Stage III sporulation protein AH, here from Alicyclobacillus, belongs to the machinery that connects the mother cell with the developing spore in spore-forming bacteria.

Target sequence: MVKRQTVWLSTMMVLSLMLIGYYTMNNQASPTTTTPTTSNTTTVVTTPDTGNSAQTQSGDNQPSNSSSETGMTSTGNWYNSLQTLVNNQISQRISNYQSVIANNNASQSQIAEAQKALGNEESLYNSLQQATQAVLAEGYANAVIEPDKDQKTFTVYVQAKDISRADAVKIMNVVSQQLDVSILNISVKPHA

The binder was a three-helix miniprotein of 63 residues with an extended N-terminal tail.

Starting binder sequence: QQVFSTRNDPEFAREYVEYNRNHPAEARMLEEFRRLRRQFRRQGGAGGQLLFLLYLLLRRALQ

Modelled complex:
Amino acid sequence: MVKRQTVWLSTMMVLSLMLIGYYTMNNQASPTTTTPTTSNTTTVVTTPDTGNSAQTQSGDNQPSNSSSETGMTSTGNWYNSLQTLVNNQISQRISNYQSVIANNNASQSQIAEAQKALGNEESLYNSLQQATQAVLAEGYANAVIEPDKDQKTFTVYVQAKDISRADAVKIMNVVSQQLDVSILNISVKPHA
Amino acid sequence: QQVFSTRNDPEFAREYVEYNRNHPAEARMLEEFRRLRRQFRRQGGAGGQLLFLLYLLLRRALQ
Repeated sequence: MVKRQTVWLSTMMVLSLMLIGYYTMNNQASPTTTTPTTSNTTTVVTTPDTGNSAQTQSGDNQPSNSSSETGMTSTGNWYNSLQTLVNNQISQRISNYQSVIANNNASQSQIAEAQKALGNEESLYNSLQQATQAVLAEGYANAVIEPDKDQKTFTVYVQAKDISRADAVKIMNVVSQQLDVSILNISVKPHA
Repeated sequence: QQVFSTRNDPEFAREYVEYNRNHPAEARMLEEFRRLRRQFRRQGGAGGQLLFLLYLLLRRALQ
């Protein structure tokens, strides 16, 4: 009963937000009312606890417990370490672009290119966070999306021994939608 | 070791196309959210984050 009423209300809310979003395109009149609570609920907590500074080695650690900010399993450590590596690589790219922008000796074209790259990198970081959350919402205990060095192809790791081809298609669709990249540039790998 | 890629596996590429053809409602929903996210991304601001939260709520409600 409550579930059906919630679905009906959610559908009306989706339609309303779609219309408001269309108008916001021109006006910046945000429909957010009192609860723009936003990303904090979903992402903030998860900079993982980088106290685990270790390594670029993928996944040879053997801790004991599961997950989400407290006990860690060896598989959870692998995912947290990979996510930390990805986040650090993106942060380093951002810092490098900021240094070019602040360089008094850089040409105008170098600064403009760095400003564009900075914006693209920040957008990529946000989209990766959202895509990872969307993959977790499909029902996986862990997921990390790793860009290649050129940030043109992306490998999605999901915590499972194996997945069906249909499940891989679902993951690929979700990630392609969130990152706005071609599915030709996405690979999905289960990693238990 | 499983690896799923449409670039390197033509049979998987065929299955990708067939899956989306057999699930048109899901494919349509994803395209609508992609289109709206592009609109909000061009504007900047918090609209894209709210759209993402709405996407998550809608998927939870449809489970």

The site centered on the target helix running from Arg165 to Gln178, the following loop, and the strand from Ile186 to Pro190. It also took in a helical stretch from Ser123 to Glu138 and part of the target's hydrophobic N-terminal helix.

All structures and changes in binding described here were computed, not measured. Each variant was built on the best design so far, called the template, and compared with it.

## Variant 1: R41Y

Arg41, in the binder's second helix, made a hydrogen bond to target Ser123. Relative to the template, R41Y made the binder an equivalent partner for the target in the prediction, and the swap was not kept.

The tyrosine rested against Ser123 without the hydrogen bond. Elsewhere, binder Arg37 gained a hydrogen bond to target Ser127, while binder Leu36 lost touch with target Met18. The original bond was apparently either worth little or offset by the new contacts.

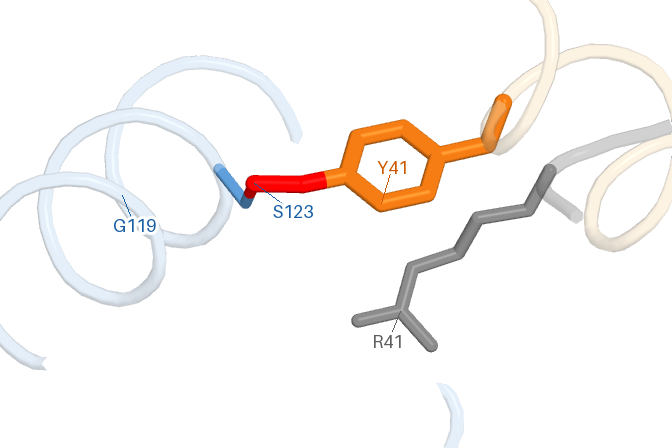
R41Y near target Gly119 and Ser123, with the old side chain in gray, the new one in orange and the target's residues in blue. Throughout, dashed lines are the polar contacts of just the one model drawn; only those that persist from model to model count as bonds in the text.

## Variant 2: Y19M

Tyr19, in the binder's first helix, lay against target Ala166, Val169 and Lys170. The Y19M variant was predicted to be a far weaker binder than the template and was discarded.

No reliable bound arrangement emerged, so the methionine's contacts could not be read. A broad, rigid ring can cover small nonpolar groups and the hydrocarbon stem of a lysine together, and a narrow, flexible chain may have been unable to do the same.

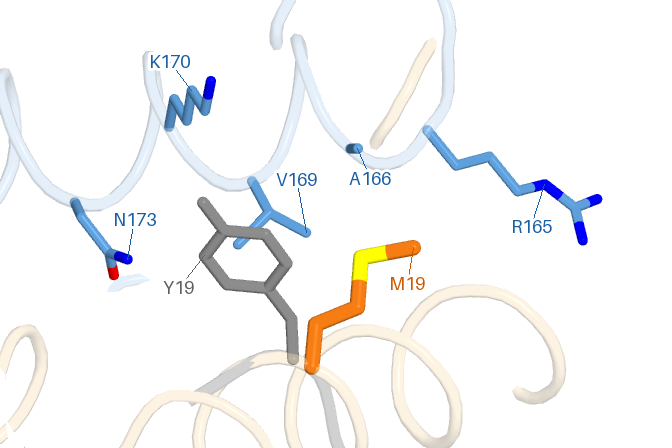
Y19M beside target Arg165, Ala166, Val169, Lys170 and Asn173.

## Variant 3: F4I

Phe4, in the binder's tail, sat among target Ile163, Arg165, Ala168 and Val188, and its backbone was hydrogen-bonded to that of Val188. The F4I variant was expected to bind the target less tightly than the template, so phenylalanine stayed.

Isoleucine preserved the backbone bond and still touched Ile163 and Ala168, but its side chain reached neither Arg165 nor Val188. Neighboring contacts shifted too, with binder Thr6 leaving target Met172 and binder Ser5 meeting target Ser187. The shorter, branched side chain probably underfilled the hollow between the target's helix and strand.

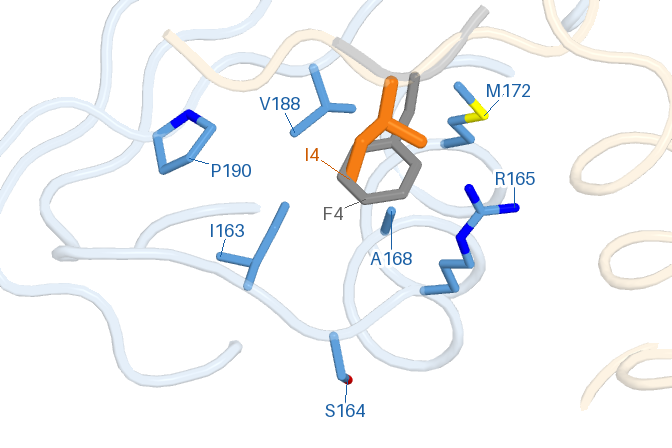
F4I among target Ile163, Arg165, Ala168, Met172, Val188 and Pro190.

## Variant 4: L54A

Leu54, in the binder's third helix, touched Val14 and Leu17 on the target's N-terminal helix. Introduced into the template, L54A produced no net change in predicted binding and was set aside.

Alanine only grazed target Leu15 and Met18. Since most of the leucine side chain could be removed without evident cost, this hydrophobic contact seemed to contribute little.

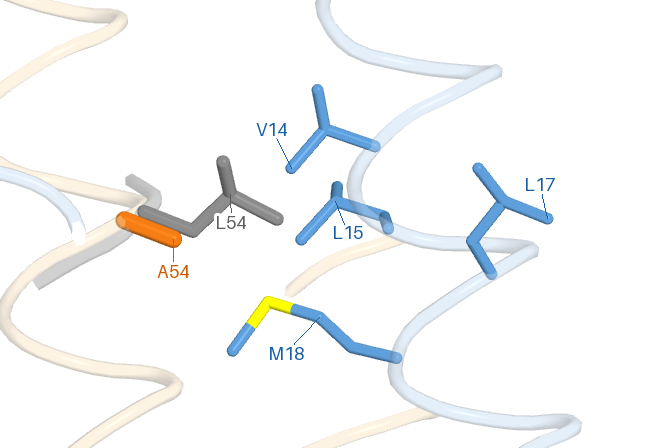
L54A next to target Val14, Leu15, Leu17 and Met18.

## Variant 5: Q63L

Gln63, the binder's last residue, made only a glancing contact with target Ala137. Swapping in Q63L left the binder an equally good one by calculation, and the template was unchanged.

Leucine made a similarly faint contact with target Glu138. Chain ends are often mobile and exposed, and this one probably offered little opportunity to bury a nonpolar group.

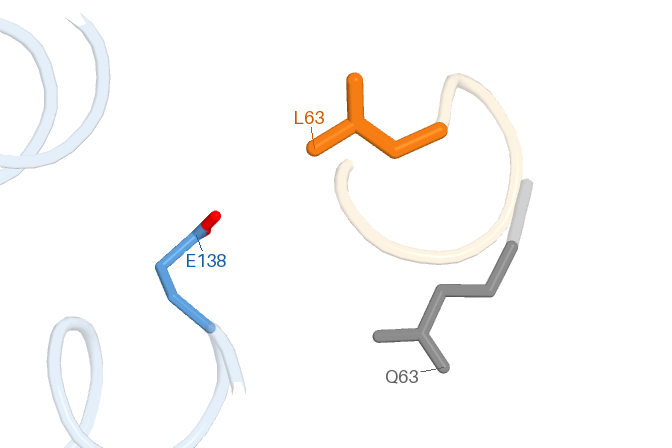
Q63L near target Glu138, with the old binder superimposed on the new pose.

## Variant 6: F40L

Phe40, in the binder's second helix, had no persistent contact with the target. With F40L, the predicted affinity stayed about where it was, and the swap was not adopted.

Leucine did not engage the target either. Both residues are hydrophobic and compatible with a helix, so a neutral result was unsurprising at a position contributing so little to the interface.

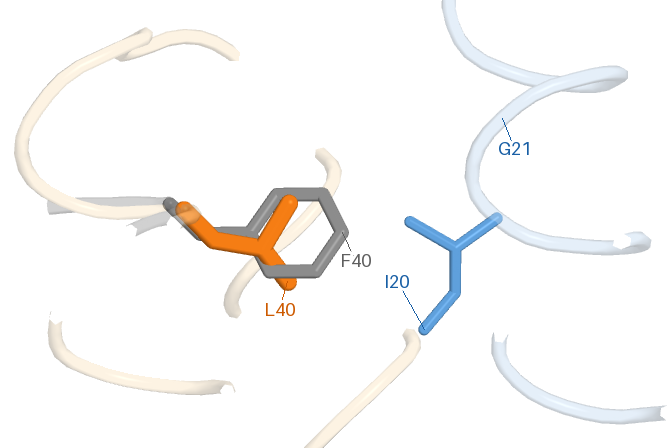
F40L in the vicinity of target Ile20 and Gly21.

## Variant 7: Y16L/R34N

Tyr16, in the binder's first helix, covered target Val169, Met172, Asn173 and Ile183 and was hydrogen-bonded to Asn173. Arg34, in the second helix, made hydrogen bonds to the side chain and backbone of target Ser176, leaned on Gln177 and formed a salt bridge with Asp180. Relative to the template, Y16L/R34N made the binder a far poorer one in the prediction, and both swaps were dropped.

The variant could not be placed on the target with confidence. Leucine offers less surface than an aromatic ring, and asparagine lacks arginine's reach and charge. Either loss might have been responsible, and the paired swaps could not separate them.

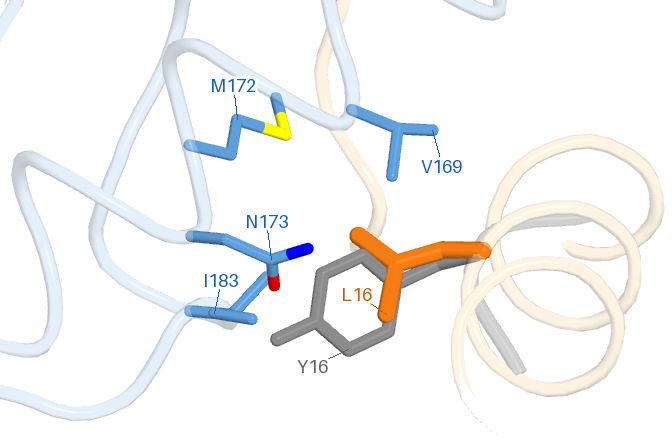
The Y16L swap beside target Val169, Met172, Asn173 and Ile183.

## Variant 8: L30Y

Leu30, in the binder's second helix, rested on target Asn173 and Gln177. The L30Y variant was predicted to be a stronger binder than the template, and it became the new template.

Tyrosine kept both contacts and extended to target Val174. The benefit probably came from fuller coverage of the helix surface, where a flat ring could lie along the amide side chains while reaching a nonpolar neighbor. No new hydrogen bond appeared.

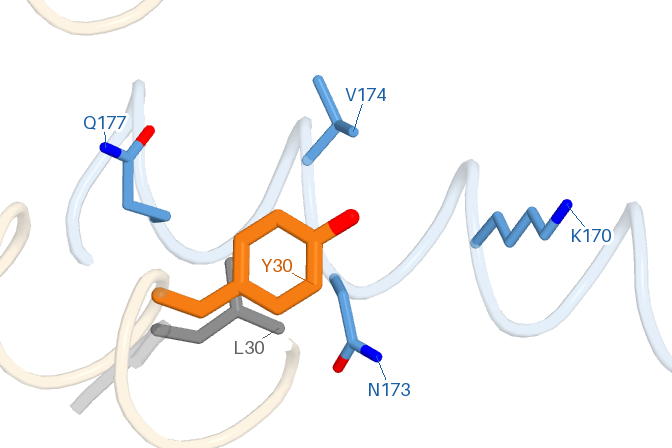
L30Y against target Lys170, Asn173, Val174 and Gln177.

## Variant 9: F52W

Phe52, in the binder's third helix, lay against target Gln130, Gln133 and Gln178, spanning two target helices. The F52W variant was expected to bind less tightly than the template and was not retained.

Tryptophan held on to Gln133 and met target Ala134, but gave up Gln130 and Gln178. A salt bridge that the template made between binder Arg41 and target Asp180 also disappeared. The larger ring system seemed unable to occupy the phenylalanine's place between the helices.

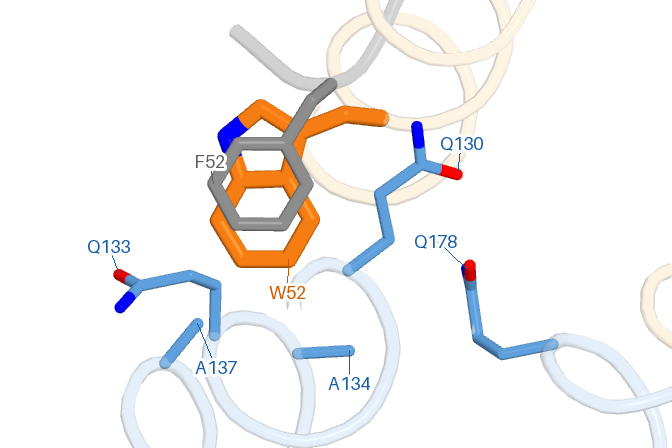
F52W near target Gln130, Gln133, Ala134, Ala137 and Gln178.

## Variant 10: L62F

Leu62, near the end of the binder's third helix, just brushed target Trp8. Introduced into the template, L62F produced a gain in predicted binding and was carried forward alongside L30Y.

Phenylalanine settled against Trp8, and binder Leu58 picked up target Met12. Contact between the aromatic rings was a plausible source of the gain. The salt bridge from binder Arg41 to target Asp180 vanished here too, which suggested that it was dispensable.

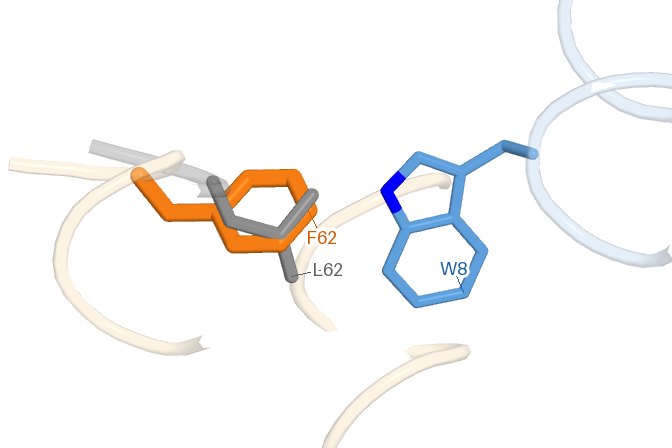
L62F next to target Trp8.

## Variant 11: R7S

Arg7, in the binder's tail, touched target Leu184 and made hydrogen bonds to its backbone and to Asn185. Swapping in R7S left the binder equally good in the prediction, so the template kept its arginine.

Serine maintained only the hydrogen bond to the Leu184 backbone. The other contacts may have added little because water competes well for exposed polar groups, and holding a long side chain still carries a cost.

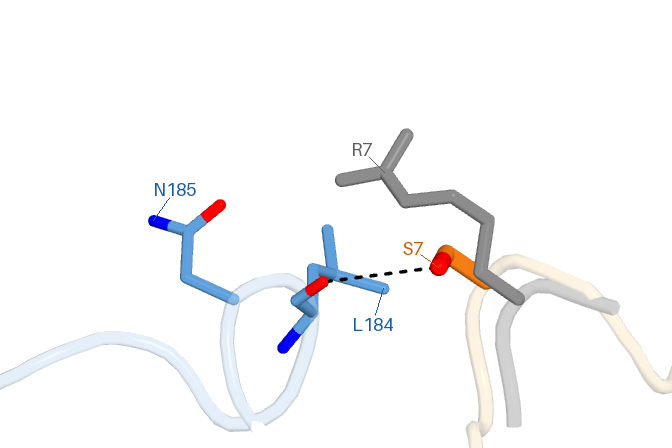
R7S beside target Leu184 and Asn185.

## Variant 12: R34S/G47P

Binder Arg34 still engaged target Ser176, Gln177 and Asp180, whereas Gly47, in the third helix, had no lasting target contact. With R34S/G47P, the predicted affinity fell sharply, and neither swap was kept.

Serine made a hydrogen bond to Gln177 but lost Ser176 and Asp180, and the neighboring binder Arg38 lost its own salt bridge with Asp180. Proline touched target Tyr22, while binder Phe52 moved off target Gln178 and gained Ala134. Both variants that replaced Arg34 had now fared much worse, which pointed to its polar network. Each carried another swap, however, and here the proline could also have disturbed the helix.

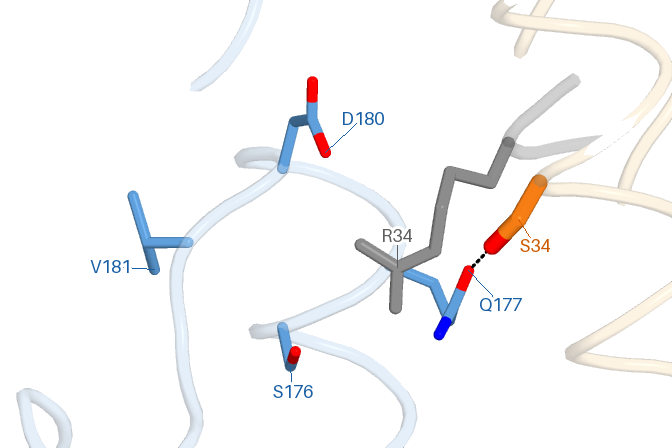
The R34S swap near target Ser176, Gln177, Asp180 and Val181.

## Variant 13: E11D/E15F

In the binder's first helix, Glu11 skimmed target Arg165, while Glu15 lay along it and formed a salt bridge with it. Relative to the template, E11D/E15F made the binder an equivalent one by calculation, and the pair was not adopted.

Asp11 had no regular target contact. Phe15 spread over target Arg165, Ala166 and Val169, but binder Tyr19 lost target Lys170 and binder Phe4 lost target Pro190. The added nonpolar coverage may have roughly balanced these losses and the missing salt bridge.

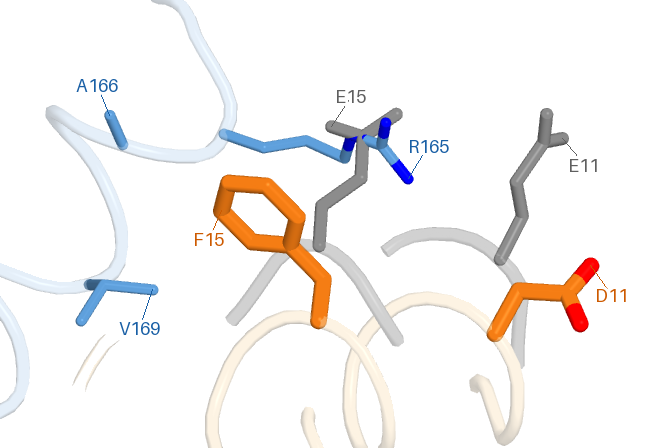
E11D/E15F near target Arg165, Ala166 and Val169.

## Variant 14: F40Q

In the current template, binder Phe40 had come to rest on target Leu19. The F40Q variant was predicted to be essentially no different from the template in binding and was left aside.

Glutamine made no sustained contact with the target, and binder Leu58 lost target Met12. Together with F40L, this suggested that position 40 needed neither an aromatic nor a hydrophobic side chain.

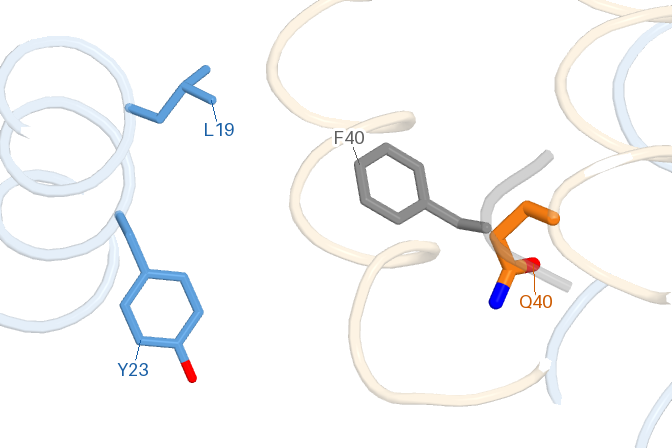
F40Q near target Leu19 and Tyr23.

## Variant 15: Y16F/M29F

In this template, binder Tyr16 touched target Val169, Asn173 and Ile183 and kept its hydrogen bond to Asn173. Met29, in the second helix, made no consistent target contact. The Y16F/M29F variant was expected to bind more tightly than the template, and both swaps were kept.

Phe16 gave up the hydrogen bond but retained the other contacts and added target Met172, while Phe29 did not engage the target. Elsewhere, binder Glu26 formed a salt bridge with target Lys170 as Tyr19 lost contact with that lysine. Removing the hydroxyl may have let the ring seat better, or Phe29 may have acted through the binder's fold. The credit could not be assigned, but the hydroxyl was evidently not required.

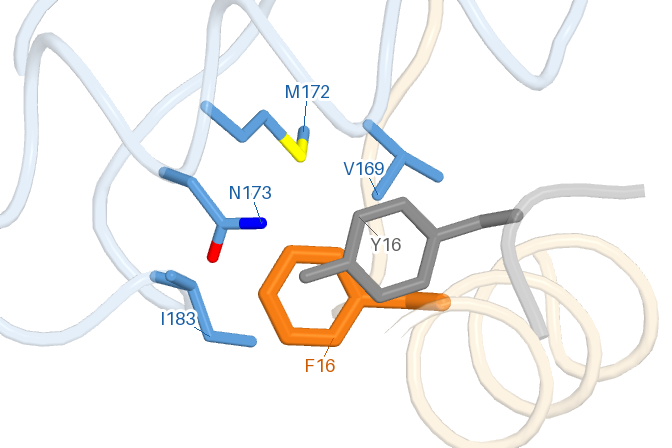
The Y16F swap among target Val169, Met172, Asn173 and Ile183.

## The resulting design

The best design overall carried Y16F/M29F/L30Y/L62F. It was predicted to bind far better than the starting design, with a confidently modelled interface.

Final binder sequence: QQVFSTRNDPEFAREFVEYNRNHPAEARFYEEFRRLRRQFRRQGGAGGQLLFLLYLLLRRAFQ

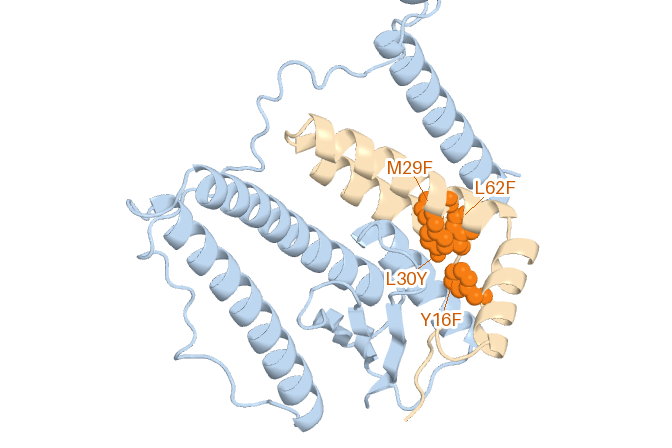
The whole final complex, with the target in pale blue, the binder in pale orange and the side chains that differ from the start as orange spheres.

## What the target favored

The predictions favored aromatic side chains along the target helix from Arg165 to Gln178. On the binder, these were phenylalanine at position 4 between helix and strand, tyrosine at 19 over Val169, and tyrosine at 30 across Asn173, Val174 and Gln177. Phenylalanine suited position 16, though it was tested only together with M29F. Binder Phe12 also covered this helix but was never varied.

Arginine at binder position 34 appeared worth keeping for its bonds to target Ser176 and Asp180, although the evidence came from paired swaps. Phenylalanine was preferred to tryptophan at 52 and to leucine at 62. The reason at 62 remained uncertain, since in the final model that residue no longer lay against target Trp8 and instead made a backbone hydrogen bond to target Lys170.

Binder positions 7, 40, 41, 54 and 63 tolerated the swaps tried, as did 11 and 15 together. The predictions argued against trading the rings at 4 and 19 for nonaromatic chains, enlarging the ring at 52, and the pairs Y16L/R34N and R34S/G47P.